The target was a FeoA family protein from Sediminispirochaeta, a member of a family associated with bacterial ferrous iron uptake. Its binding site comprised an exposed strand edge, the neighboring helices and a helical stretch near the N-terminus.

Target sequence: MHNTFAMKFGLDRGRRHMFHGHGHRNHHCQEMGSVVLSGVDAGSSVRVVCLFGGQDAKRKLLDMGLVPGELLKVVQNDSDGPLLLQVQGSRLMIGRGLADKIRVAAA

The starting design, a 93-residue minibinder: SPATVKDVEKLFAELKAVQDAFLALGKRSKKDKQISKKASLKIVKKLVKALKELVKTNPEAKPYEREPKGWYKLFKLLKNDENVILLFDFDAD

All structures and outcomes described here were computed, and none was measured at the bench. Each candidate carried one swap in the binder and was compared with the current lead, the best design up to that point.

The first candidate carried Leu23Arg in the binder's first helix, where the leucine had rested against Lys60 and Met64 of the target. The predicted outcome was a less stable complex. No reliable pose emerged, but a positive charge probably suited neither the nonpolar methionine nor the positive lysine.

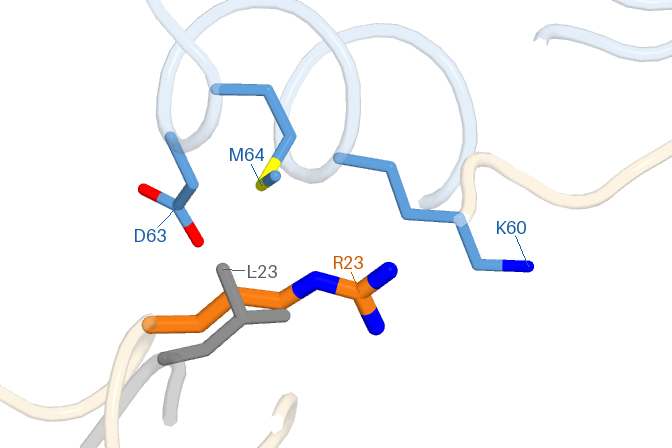
Leu23Arg beside target Lys60, Asp63 and Met64, with the old side chain in gray, the new one in orange and target residues in blue. In every panel, a dashed line is a polar contact in that particular model; the text counts only contacts that most of the models share.

Asp89Gln altered the loop after the binder's strand, where the aspartate had touched target Leu98 and formed a salt bridge with Lys101. Once it was introduced, the modelled interaction weakened sharply. The binder could not be placed with confidence, and the loss of the negative charge was a plausible cause.

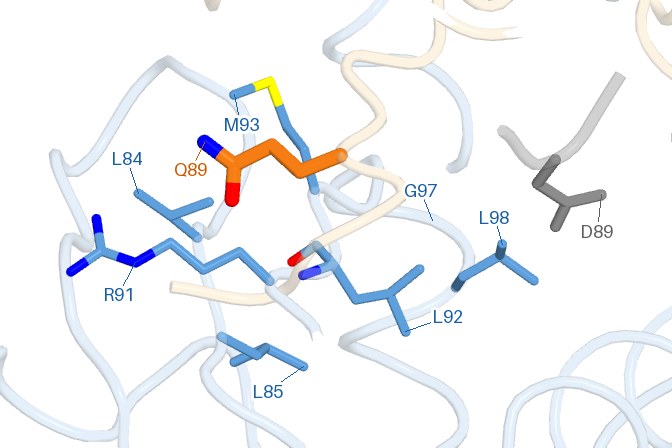
Asp89Gln, laid onto the earlier pose, with target residues including Met93, Gly97 and Leu98.

In the binder's third helix, Leu74Thr replaced a side chain that lay against target Pro82 and Met93. The swap was a probable impairment, and a large one, with no dependable pose. Threonine is shorter, more polar and less suited to a helix, so it may have covered this nonpolar patch poorly.

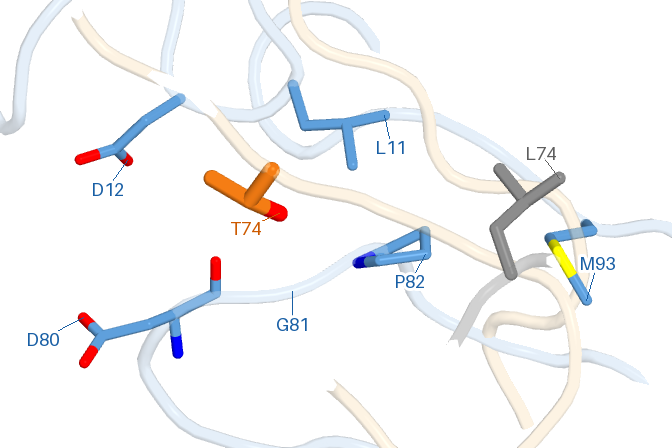
Leu74Thr, superimposed on the earlier pose, near target Leu11, Pro82 and Met93.

Ile85Val removed a methyl group from the binder's strand. The isoleucine had contacted target Met64 and Leu92, while its backbone hydrogen-bonded to those of Arg91 and Met93. The computed outcome was a much more stable complex, and this candidate became the current lead.

Valine kept the same partners, but contacts shifted elsewhere. Binder Trp71 moved from target Leu11 to Pro82 and Met93, binder Tyr64 picked up Leu11, and binder Glu67 let go of Gly10 and Leu11. The smaller side chain may have allowed the third helix to settle differently against the target.

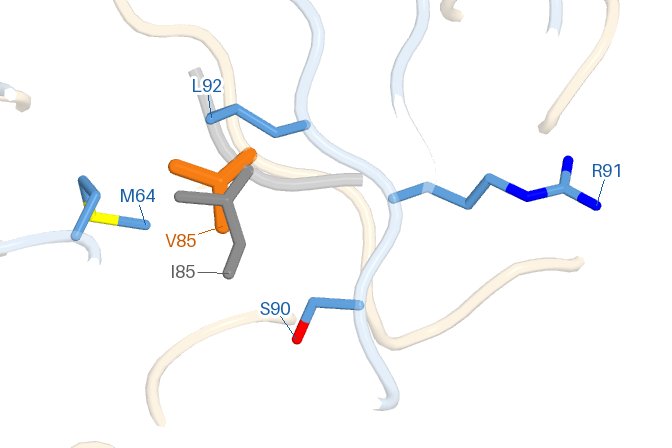
Ile85Val among target Met64, Ser90, Arg91 and Leu92.

Glu60Arg reversed a charge in the third helix, at a position with no lasting target contact. With the arginine in place, the predicted interaction weakened greatly. It only grazed target Met1, His2 and Asn3. Binder Leu77 gained contact with target Leu84, while binder Asn83 lost its hold on target Gly89 and Ser90. That loss may have mattered, although the local contacts did not explain so large an effect.

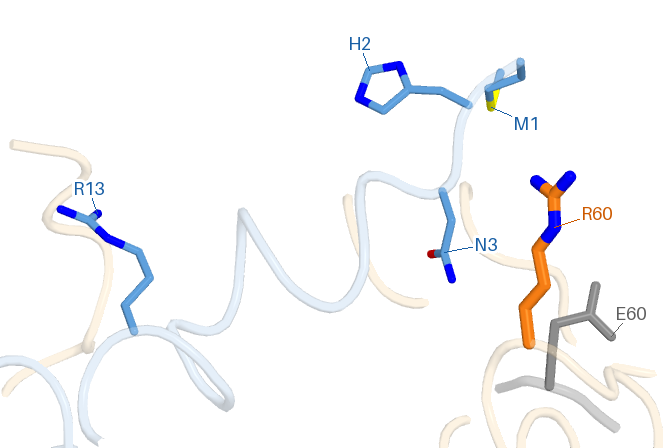
Glu60Arg with target Met1, His2, Asn3 and Arg13.

Just beyond the binder's strand, Phe88Leu replaced a ring that lightly touched target Lys60 and Leu98 in the current lead. A severe impairment was predicted, and no trustworthy pose was found. Such light contacts hardly accounted for this, so the ring may have helped to shape the binder itself.

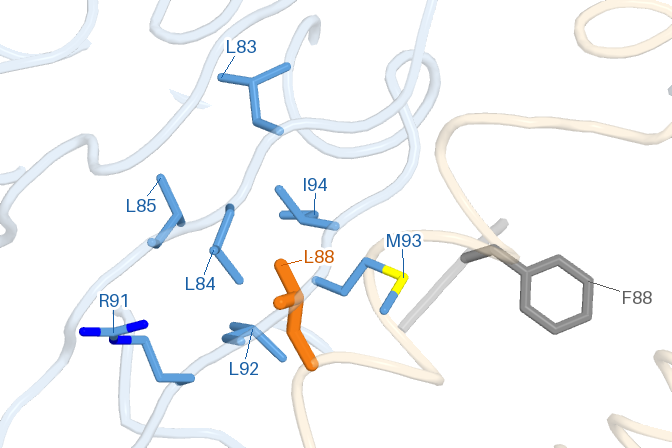
Phe88Leu, laid onto the earlier pose, with target residues including Leu84, Leu92, Met93 and Ile94.

Asn83Tyr lay in the loop entering the binder's strand. The asparagine had hydrogen-bonded to the backbone of target Gly89, touched Ser90 and paired backbone to backbone with Arg91. The swap was computed to destabilize the complex strongly. Its pose was uncertain, but a bulky ring probably could not reproduce the close polar fit of the small amide.

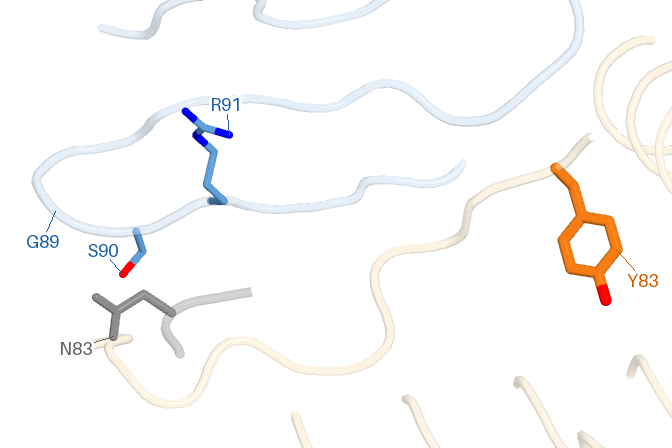
Asn83Tyr, overlaid on the earlier pose, beside target Gly89, Ser90 and Arg91.

Within the strand, Leu87Gln replaced a leucine that nestled against target Lys60, Met64 and Leu98 and made backbone hydrogen bonds with Met93 and Gly95. Once glutamine was introduced, the expected interaction became far weaker. No convincing pose resulted, and the likely cost was a polar amide in largely nonpolar surroundings.

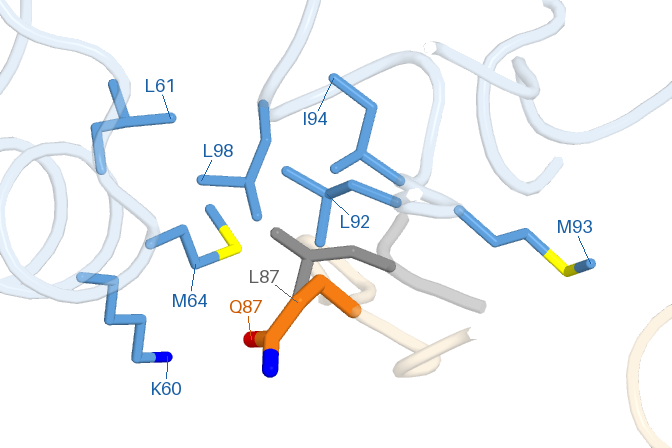
Leu87Gln among target residues including Lys60, Met64, Ile94 and Leu98.

Asp91Lys reversed a charge in the binder's tail, where the aspartate had only brushed target Lys8. The prediction was a major impairment. The lysine found no steady partner, and the contacts left the result unexplained, though repulsion from the site's lysines was one possibility.

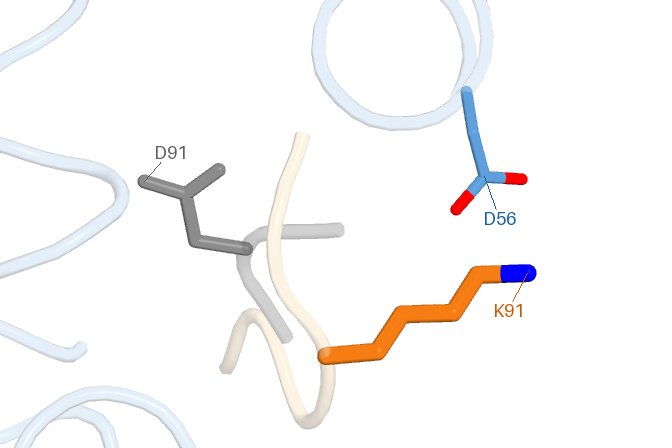
Asp91Lys near target Asp56, with the old binder laid onto the new pose.

In the second helix, Lys37Phe replaced a lysine that had no consistent contact with the target. The modelled outcome was a more stable complex, and the swap joined Ile85Val in the current lead. The ring just reached target Met93. Farther away, binder Asp89 gained a contact with target Gly95 and a hydrogen bond to the Leu98 backbone, and the backbone of binder Phe90 bonded to target Lys60. The benefit may therefore have been partly indirect, through a better seated tail.

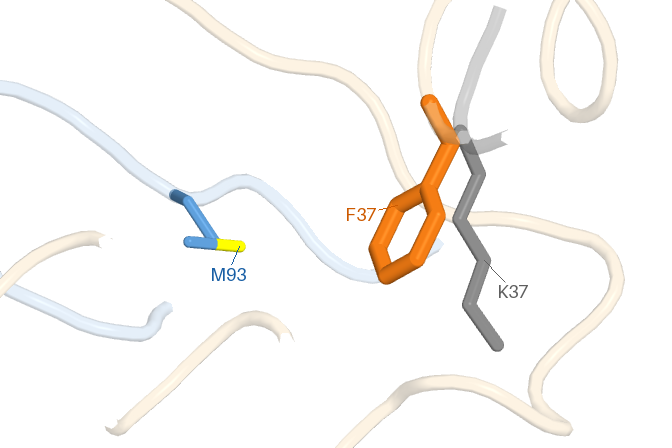
Lys37Phe and target Met93.

Asp81Glu lengthened an acidic side chain in the loop before the strand, where it had been in marginal contact with target Arg91. After the swap, the predicted interaction persisted essentially unaltered, and the current lead was retained. Glutamate had no stable partner. Binder Glu67 gained contact with target Phe9, while binder Asp91 lost a salt bridge to target Lys60, changes that perhaps offset each other.

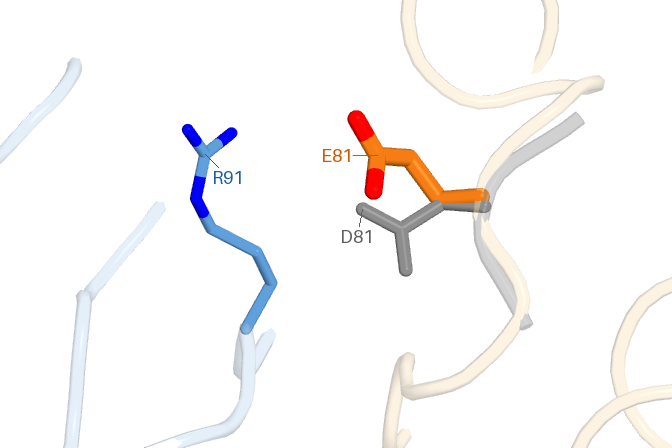
Asp81Glu and target Arg91.

Phe75Met exchanged a third-helix ring that leaned on target Met93 for a flexible nonpolar chain. It was a probable improvement and was carried forward in the current lead. Methionine still contacted Met93, and binder Trp71 now reached target Gly95, although binder Arg28 and Val85 lost contact with target Met64, and binder Leu74 with target Pro82. The more pliable side chain may have let the helix fit better over the target's strand.

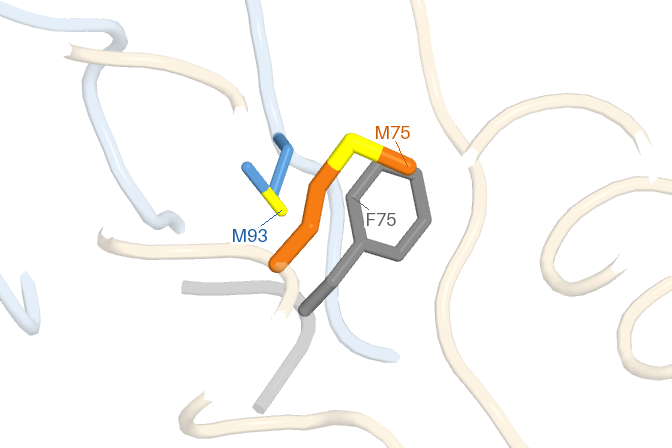
Phe75Met beside target Met93.

Val5Ile added a methyl group in the first helix, where valine had sat against target Phe5. The computed stability of the complex was about the same, and the swap was not kept. Isoleucine maintained that contact, and binder Tyr64 gained one with target Ala6. The position appeared to accept either branched side chain.

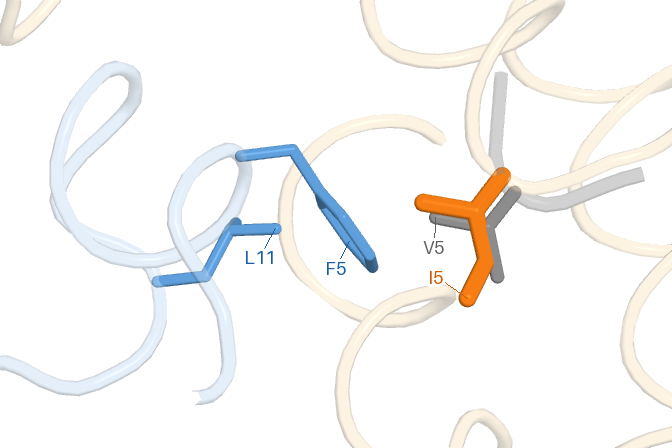
Val5Ile with target Phe5 and Leu11.

Leu87Asn changed the strand leucine, which in the current lead touched target Ile94 and Leu98 and still paired with the backbones of Met93 and Gly95. With asparagine there, the modelled interaction weakened markedly. The new residue touched Met64 and kept the Met93 pairing, but lost Gly95, Ile94 and Leu98. Together with the glutamine result, this suggested that the position needed a nonpolar side chain, which perhaps also held the strand in place.

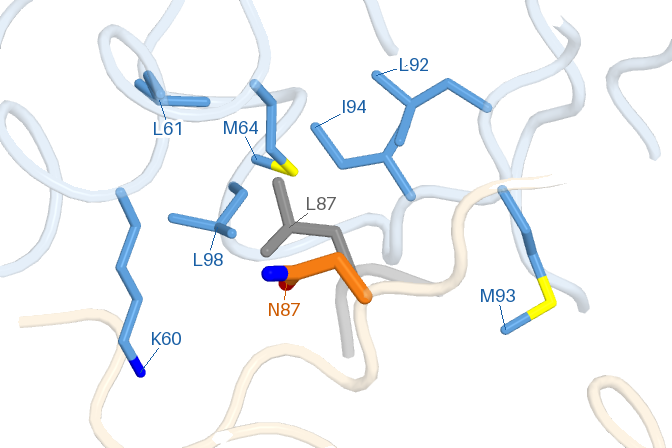
Leu87Asn among target residues including Met64, Met93, Ile94 and Leu98.

Phe88Gln put an amide in place of the loop ring, which by then only skimmed target Leu98. The swap was a probable impairment. Glutamine lightly touched target Lys60, Gly95 and Leu98, and binder Glu67 and Val85 gained contacts with target Arg96 and Met64, respectively. However, binder Asn83, Leu87 and Asp89 lost their respective contacts with target Ser90, Ile94 and Gly95. Since neither leucine nor glutamine could stand in for it, the ring may have organized the surrounding segment.

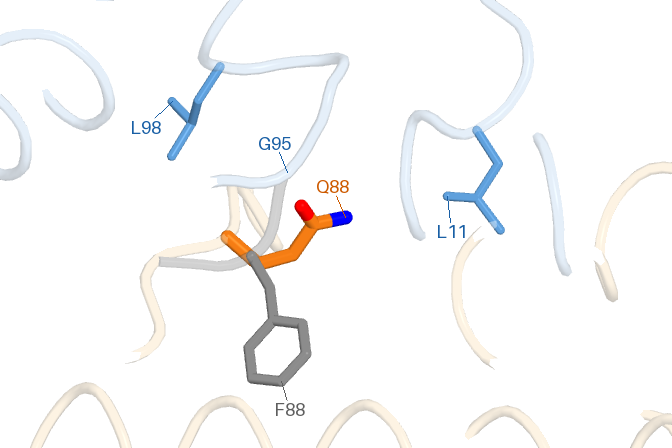
Phe88Gln with target Leu11, Gly95 and Leu98.

Asp89Ala trimmed the loop aspartate, which now lay against target Gly95 and Gly97 and hydrogen-bonded to the backbones of Arg96, Gly97 and Leu98. The predicted outcome was a far less stable complex, without a reliable pose. Those backbones began a target helix, where free NH groups typically welcome a carboxylate. Alanine could not provide such a cap, and neutral glutamine had probably been a poor substitute as well.

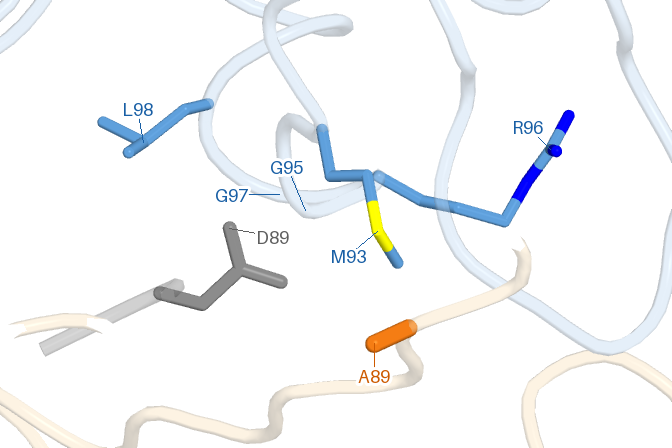
Asp89Ala, laid onto the earlier pose, beside target Gly95, Arg96, Gly97 and Leu98.

The best design overall combined Ile85Val, Lys37Phe and Phe75Met. It was predicted to bind far better than the starting design, and its interface was modelled with confidence.

Final sequence: SPATVKDVEKLFAELKAVQDAFLALGKRSKKDKQISFKASLKIVKKLVKALKELVKTNPEAKPYEREPKGWYKLMKLLKNDENVVLLFDFDAD

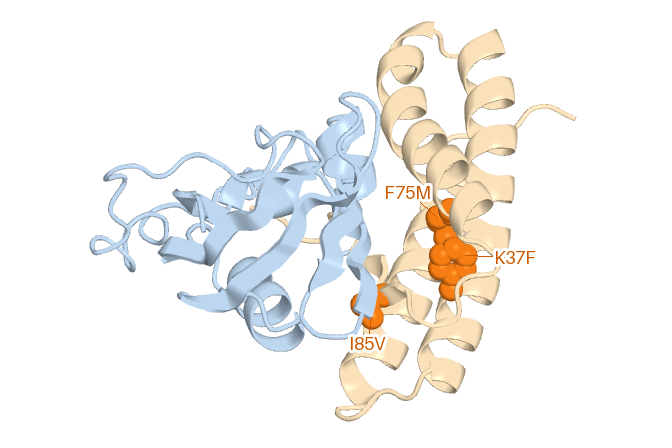
The final complex, with the target in pale blue, the binder in pale orange and the side chains that differ from the start as orange spheres.

Taken together, the predictions favored a binder that paired its backbone with target Arg91, Met93 and Gly95. Along that segment they preferred a small amide at binder position 83, valine over isoleucine at 85, nonpolar leucine at 87, an aromatic ring at 88 and aspartate at 89 to cap the target helix. Nonpolar side chains surrounded this pairing. Binder Trp71, Leu74, Met75 and Leu78 covered target Met93, with phenylalanine preferred to lysine at nearby position 37. Binder Leu23 met target Lys60 and Met64, and either valine or isoleucine at position 5 served against target Phe5.

The predictions disfavored polar replacements for the binder's leucines at 23, 74 and 87, tyrosine at 83, and loss of the carboxylate at 89. They also argued against removing the ring at 88 or making acidic positions 60 and 91 positive, even though these residues had little or no target contact when they were swapped.